The target is an Smr/MutS family protein from Alphaproteobacteria, possibly a single domain of it. The site spans a strand, its neighbouring loops and a helical face, mixing charged side chains with small hydrophobic patches.

Target sequence: MTPLQCGDFTQVDRATAARVRRGEYPISARLDLHGLTREEAQDALTESVFAAAERGERCLLVITGKGGPGGEGVLRQLLPVWLNLDALRPLVLAFDVAQPRHGGGGAFYVLLRRRRDDQW

Starting nanobody: QVQLQESGGGLVQAGGSLRLSCAASGRSISILNMGWFRQAPGKEREFVAAVSRSDGSTYYADSVKGRFTISRDNAKNTVFLQMNSLKPEDTAVYYCAGDYLKRPEISPRNYLYWGKGTQVTVSS

The predicted pose of the binder on its target:
């Protein structure tokens, strides 16, 4: 599969993409990775995305934190990488930085594919 | 992967007390919200209590508030539910659950890990 880039909604219909970007798409769960080690955060993300996909949930808010004063949000930098790994890439349609009211640069909207429907 | 196992269920007379334990393995419970749910025959699984991973705040269903206390011991990787002043309507299978959400949720759908449950029966 082609790697996803943050903010790339080319595989999502325009109405849905607009709602997600504006933070108006229903958020099924607010996953908080802030404060976890890298290994813990990757496991939590992977298990949470699988569970959400199994439940047919469409949009997660994933909170990574922004990092310290030096701008070193390690989890924030790793989230795009993790979403593109073979385990998760097939489940993800798009992702983007959240609106300020949902955490801004410290959080992401993650839009998932429908599991039941092969015609994604 | 986290595995949860409940214990401490049983038969108790109304007005009695019981203490449930939930032993976790695979991950430290310090990084999880932990909760208790219960399911009576013919009913949907309902929220009982939760403790937040972030600050240890506790949350209770109105039906158990003042009677039940959730606590955790991170060193033992175990969550407890102390149940006092038990009533026949507390009869149910009690489940331990965990997740990584920002806040503990009252909906069972958002929890990732579940125990197999322990039966609590309160006789009148």
């Amino acid at each position: 599969m082609t790697p996803l880039q943050c903010g790339d909604f080319t595989q999502v219909d325009r109405a849905t993409a607009a709602r997600v970007r504006r933070g108006e798409y229903p958020i099924s769960a607010r996953l908080d990775l802030h404060g976890l080690t890298r290994e813990e955060a990757q496991d939590a993300l992977t298990e949470s995305v699988f569970a959400a996909a199994e439940r047919g949930e469409r949009c997660l808010l994933v909170i990574t934190g922004k990092g310290g004063p030096g701008g070193e949000g390690v989890l924030r930098q790793l989230l795009p990488v993790w979403l593109n790994l073979d385990a998760l890439r097939p489940l993800v349609l798009a992702f983007d930085v959240a609106q300020p009211r949902h955490g801004g640069g410290g959080a992401f909207y993650v839009l998932l594919r429908r599991r039941r429907d092969d015609q994604w | 992967q986290v595995q949860l196992q409940e214990s401490g269920g049983g038969l108790v007379q109304a007005g009695g007390s019981l203490r449930l334990s939930c032993a976790a393995s695979g991950r430290s419970i310090s990084i999880l919200n932990m909760g208790w749910f219960r399911q009576a025959p013919g009913k949907e699984r309902e929220f009982v209590a939760a403790v937040s991973r972030s600050d240890g705040s506790t949350y209770y269903a109105d039906s158990v508030k003042g009677r039940f206390t959730i606590s955790r011991d991170n060193a033992k990787n175990t969550v407890f539910l102390q149940m006092n002043s038990l009533k026949p309507e507390d009869t149910a299978v009690y489940y331990c659950a965990g997740d990584y959400l920002k806040r503990p949720e009252i909906s069972p759908r958002n929890y990732l890990y579940w125990g197999k449950g322990t039966q609590v029966t309160v006789s009148s």

Nothing here is measured in a lab: every structure is predicted, and each outcome reflects how a model judges the interface. Numbering runs sequentially along each chain, not by an antibody scheme.

At the start, the binder's CDR3 loop makes most of the contacts. Its Y100 and K102 pair with the backbone of target D32 and R30, its L112 and Y113 meet target E47, and its R109 reaches target R55 and E57. In CDR1, R27 forms a salt bridge with target D43, and I31 rests on target L36 and E40. In CDR2, R53 touches target D32.

Every substitution is in the binder, and each variant is compared with the parent, the best design so far.

## Isoleucine at 100

What does Y100→I do in CDR3? The modelled interface deteriorates sharply. Y100 hydrogen-bonds backbone to backbone with target D32 and packs against target L36 and A44, while the variant cannot be placed reliably. Isoleucine is hydrophobic too, but probably too short to replace the ring.

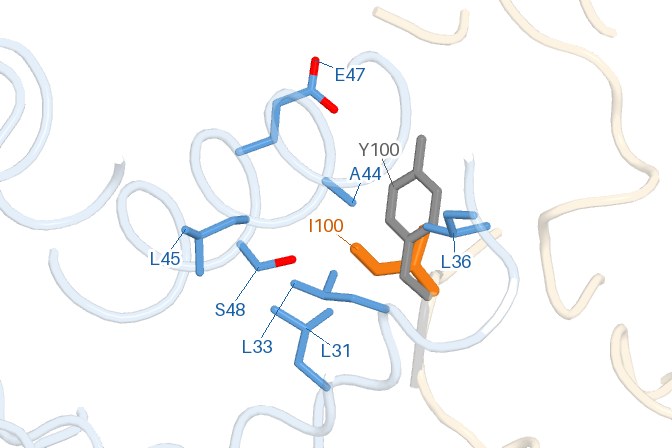
Y100→I laid onto the parent's pose near target L36 and A44, with the old side chain gray, the new one orange and target residues blue. The close-ups each come from a single predicted structure, whose polar contacts are dashed; only those that persist from model to model count as bonds in the text.

## Tyrosine at 53, leucine at 100

How does R53→Y + Y100→L fare, altering CDR2 and CDR3 together? Again the modelled interface deteriorates greatly, and no trustworthy pose emerges. Tyrosine removes the positive charge of R53, which hydrogen-bonds to the backbone of target D32, and leucine removes the ring beside target L36 and A44. Either could be responsible.

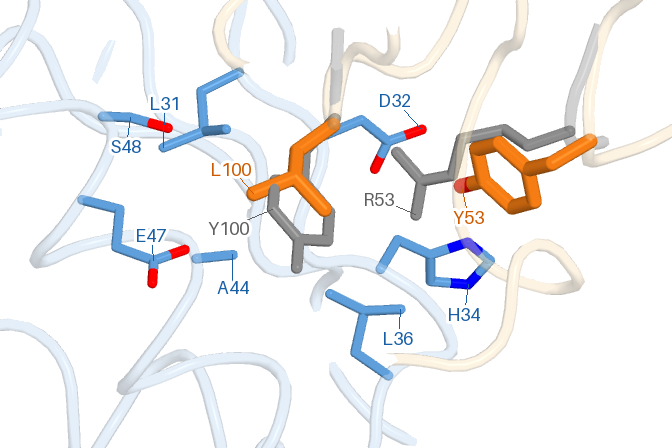
R53→Y + Y100→L laid onto the parent's pose, with target D32, H34, L36 and A44.

## Isoleucine at 112

What follows from L112→I, a swap of isomers in CDR3? The modelled interface deteriorates. Leucine lies against target E47, whereas isoleucine only grazes target E47 and S48. Branching closer to the backbone may suit this helical surface less well.

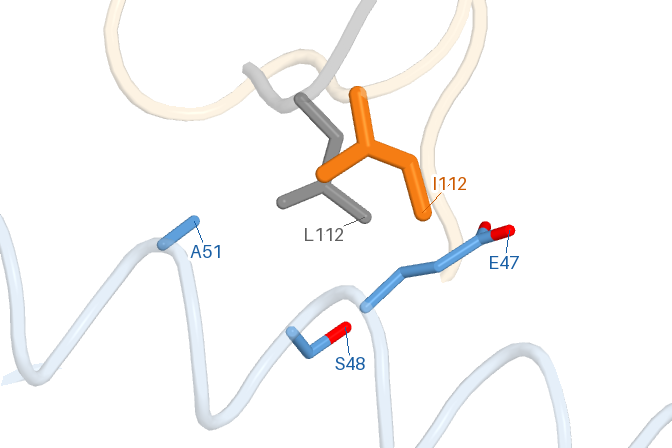
L112→I beside target E47, S48 and A51.

## Phenylalanine at 100, arginine at 102

What about the conservative CDR3 pair Y100→F + K102→R? The modelled interface deteriorates here too. F100 keeps tyrosine's contacts. R102 keeps the backbone bond to target R30 and the packing on target I63, and meets target D32 through a salt bridge. These contacts explain little, and the missing hydroxyl cannot be separated from the bulkier cation.

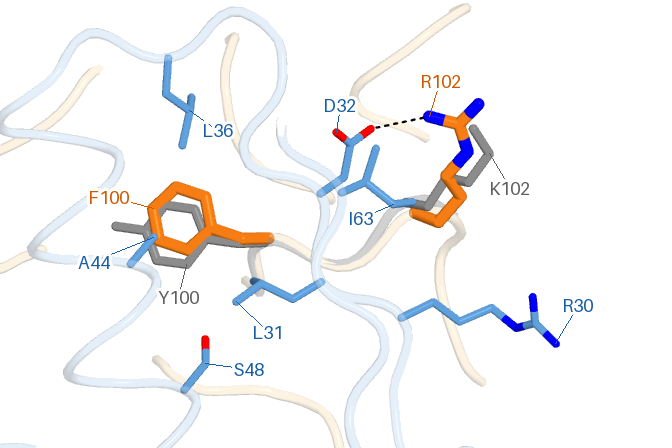
Y100→F + K102→R among target R30, D32, L36, A44 and I63.

## Aspartate at 113

How does CDR3 take Y113→D? The modelled interface deteriorates severely, leaving the pose uncertain. Tyrosine both hydrogen-bonds to target E47 and packs against it. Aspartate lacks the ring and the donor hydroxyl, and probably repels the glutamate as well.

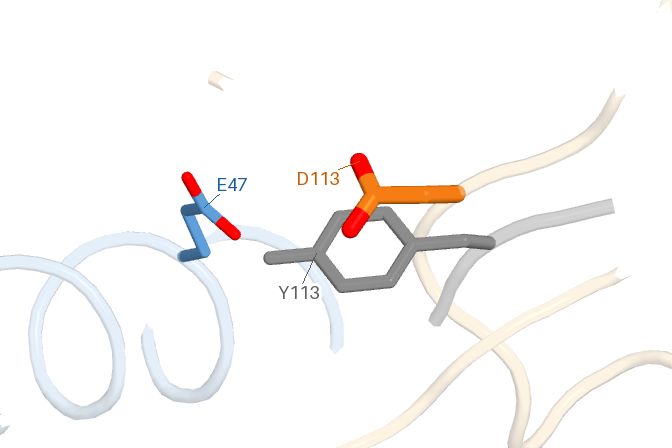
Y113→D beside target E47.

## Asparagine at 101

What happens with L101→N in CDR3? There is a large deterioration in the modelled interface. Leucine only brushes target A29 through D32, and asparagine brushes the same stretch except A29. Binder Y100 gains packing on target L31, while K102 loses target I63. Leucine may help shape the loop despite its faint contacts.

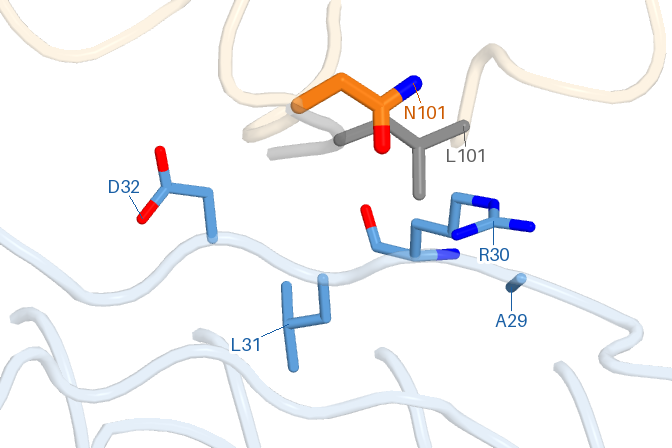
L101→N along target A29, R30, L31 and D32.

## Glutamine at 100, tryptophan at 109

Where does Y100→Q + R109→W lead in CDR3? The modelled interface deteriorates heavily, with no dependable pose. Glutamine offers a polar amide to the hydrophobic patch at target L36 and A44. Tryptophan cannot reproduce R109's salt bridge with target E57. Their separate costs are unknown.

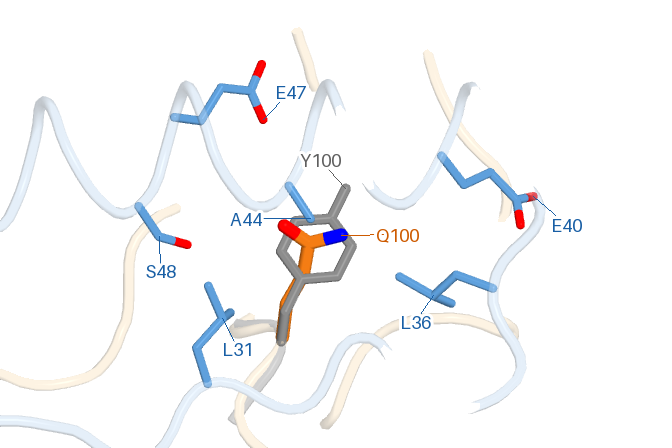
Y100→Q laid onto the parent's pose near target L36, E40 and A44.

## Asparagine at 100, isoleucine at 112

What comes of combining Y100→N + L112→I in CDR3? The modelled interface deteriorates steeply, and the binder's position becomes doubtful. L112→I alone costs less and retains a pose, so the extra damage likely comes from putting a short polar side chain where the ring covers target L36 and A44.

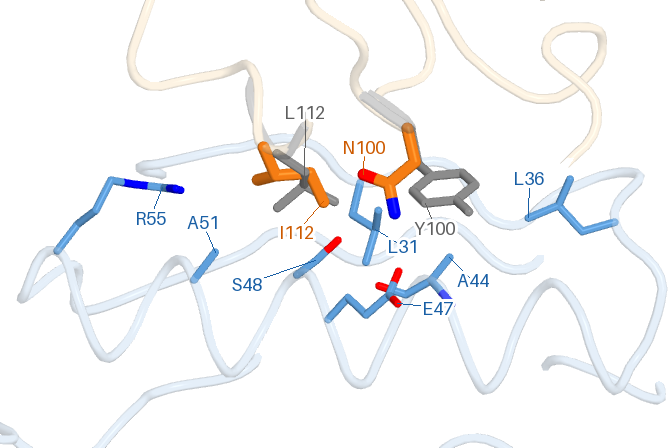
Y100→N + L112→I laid onto the parent's pose, with target L36, A44, E47 and A51.

## Glutamine at 101

How does L101→Q play out in CDR3? The modelled interface deteriorates, though less than with asparagine. Glutamine packs on target R30, which leucine merely skims. Binder R27 gains a salt bridge to target E47 and Y100 reaches target L31, but R53 stops packing on target D32. Added contacts need not make a better fit.

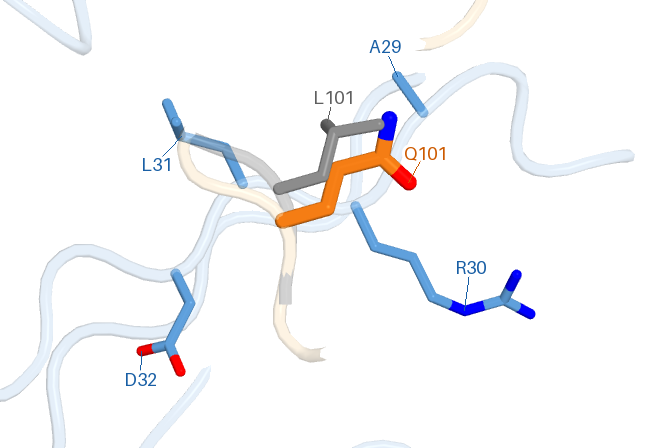
L101→Q along target A29, R30, L31 and D32.

## Tyrosine at 110

What is the effect of N110→Y in CDR3? The modelled interface improves, and this variant becomes the parent. Asparagine hardly reaches target S28, A29, R55 and E57, while tyrosine packs against R55. An aromatic face suits arginine's flat, charged end, which may explain the gain. Binder K102 and R109 also add packing on target R30 and R55, respectively.

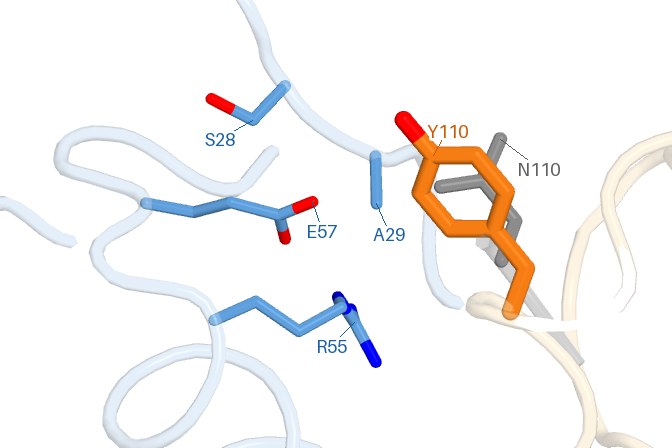
N110→Y near target S28, A29, R55 and E57.

## Isoleucine at 101

What does L101→I bring to CDR3? The modelled interface deteriorates drastically. Isoleucine packs on target A29, L31 and S48, going beyond leucine's light touch, but binder K102 loses its packing on target D32 and R109 its salt bridge to target E57. With asparagine and glutamine also faring poorly, the loop seems to depend on leucine's particular shape.

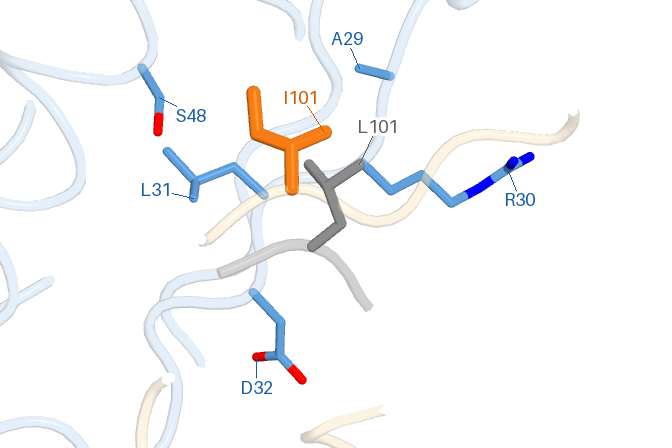
L101→I among target A29, L31 and S48.

## Glutamine at 102

Does K102→Q in CDR3 make a difference? The modelled interface holds about level, and the parent stays. Glutamine keeps the backbone bond to target R30 but gives up lysine's packing on target R30, D32 and I63 and its salt bridge to D32.

The pose shifts, with binder Y100 losing target D32 and L36. New contacts may compensate: binder R27 and Y100 engage target E47, and L101 packs on target A29. Binder R109 also no longer sits close to the like charge of target R55.

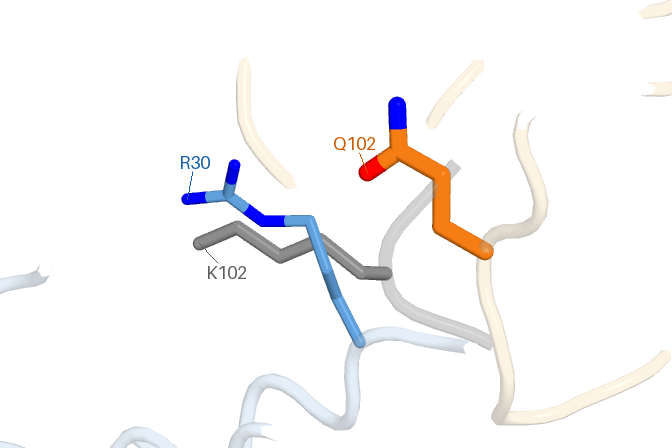
K102→Q beside target R30, with the parent laid onto the new pose.

## Asparagine at 103, aspartate at 107

What results from R103→N + S107→D in CDR3? The modelled interface improves, so both substitutions are carried forward. Neither position touches the target steadily, before or after. Binder Y110 gains packing on target E57, while R109 loses both its salt bridge to E57 and its unfavourable closeness to target R55. A less positive loop may settle better here, but the effect appears indirect and neither substitution can be credited alone.

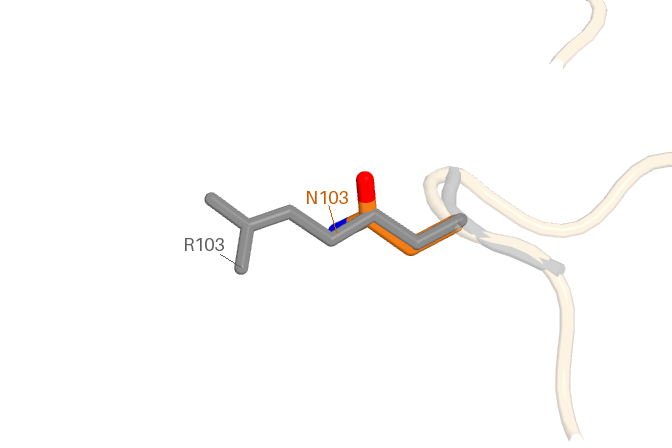
R103→N, with no target residue near enough to be drawn.

## Aspartate at 103 and 110

How does N103→D + Y110→D compare in CDR3? The modelled interface deteriorates. Position 103 still has no lasting contact. Y110 packs on target A29, R55 and E57 and hydrogen-bonds to E57, whereas D110 just brings a negative charge close to that glutamate. Binder K102 also loses packing on target R30. Position 110 is the likelier cause, though it is not isolated.

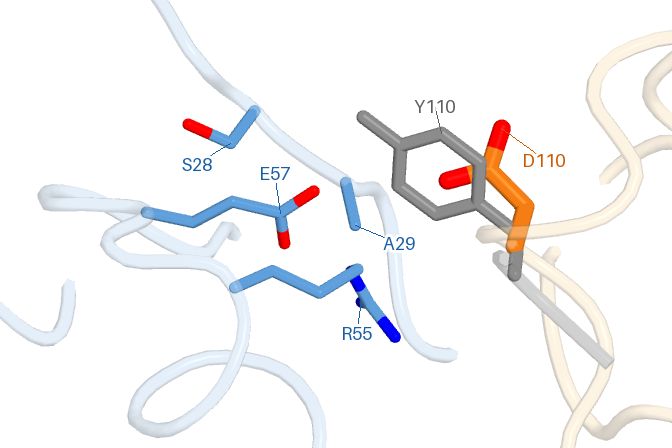
Y110→D near target S28, A29, R55 and E57.

## Asparagine at 53, valine at 112

What do CDR2 and CDR3 make of R53→N + L112→V? The modelled interface deteriorates by a wide margin. V112 still packs on target E47, but the short N53 loses arginine's hold on target D32. Binder Y100 lets go of target D32 and L36, and K102 stops packing on D32. New contacts from binder R27 to target E39 and Y100 to target D43 suggest a drift toward the helix, which either substitution could cause.

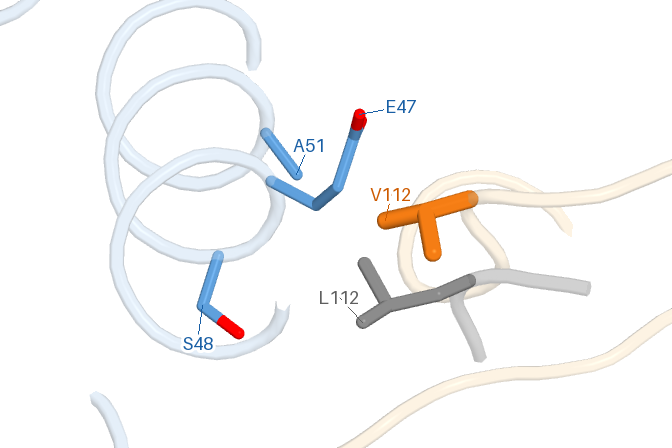
L112→V beside target E47, S48 and A51.

## Tryptophan at 113

What changes with Y113→W in CDR3? The modelled interface deteriorates substantially. Tryptophan still packs on target E47 but lacks tyrosine's hydrogen bond to it, and binder K102 loses packing on target D32. Taken with the aspartate variant, this suggests a need for both a ring and a well-placed donor.

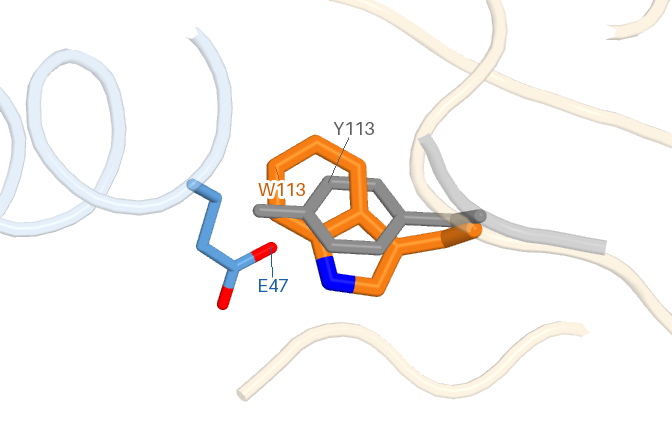
Y113→W beside target E47.

## Methionine at 100, asparagine at 109

How does Y100→M + R109→N turn out in CDR3? The modelled interface deteriorates sharply, without a credible pose. Flexible methionine replaces the flat ring on target L36 and A44. Asparagine shortens R109, which packs on target R55 and hydrogen-bonds to it through the backbone. The result fits the other losses of the ring at 100, although position 109 may contribute.

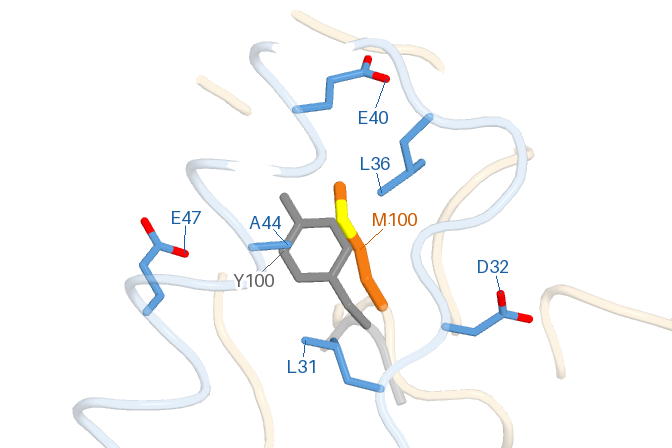
Y100→M laid onto the parent's pose near target D32, L36 and A44.

## What the target wants

The best design carries R103→N + S107→D + N110→Y. Its modelled interface is confidently predicted and greatly improved over the start.

Final nanobody: QVQLQESGGGLVQAGGSLRLSCAASGRSISILNMGWFRQAPGKEREFVAAVSRSDGSTYYADSVKGRFTISRDNAKNTVFLQMNSLKPEDTAVYYCAGDYLKNPEIDPRYYLYWGKGTQVTVSS

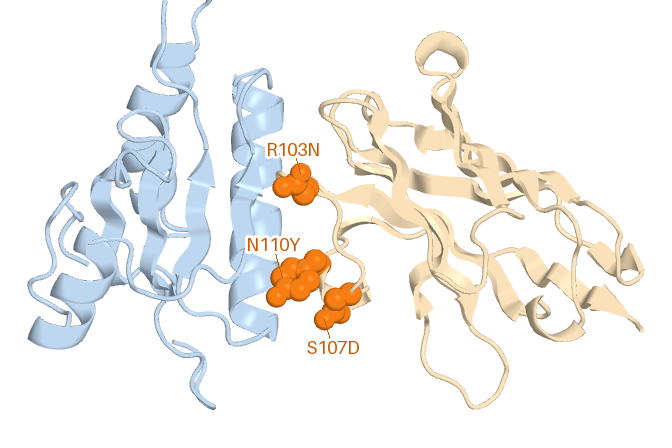
The final complex, with the target pale blue, the binder pale orange and the side chains that differ from the start as orange spheres.

The predictions favor a CDR3 that pairs with the target strand at R30 and D32 and presents tyrosines to the surrounding surface. Binder position 100 wants a ring over target L36 and A44. Position 113 wants a ring and hydroxyl for target E47, and position 110 a tyrosine across target A29, R55 and E57.

Leucine is preferred at binder positions 101 and 112, even over isoleucine. Position 102 accepts lysine or, with a shifted pose, glutamine. N103 and D107 help as a pair without steady target contact. Binder R53 and R109 are worth keeping, though they are only ever replaced alongside other residues. The contacts of R27 and I31 persist, but those positions are untested.

The predictions argue against non-aromatic residues at 100, polar or β-branched replacements at 101, tryptophan at 113, and acidic side chains facing target E47 or E57. They also disfavor gaining a local contact at the cost of the binder's hold around target D32, unless other contacts make up for it.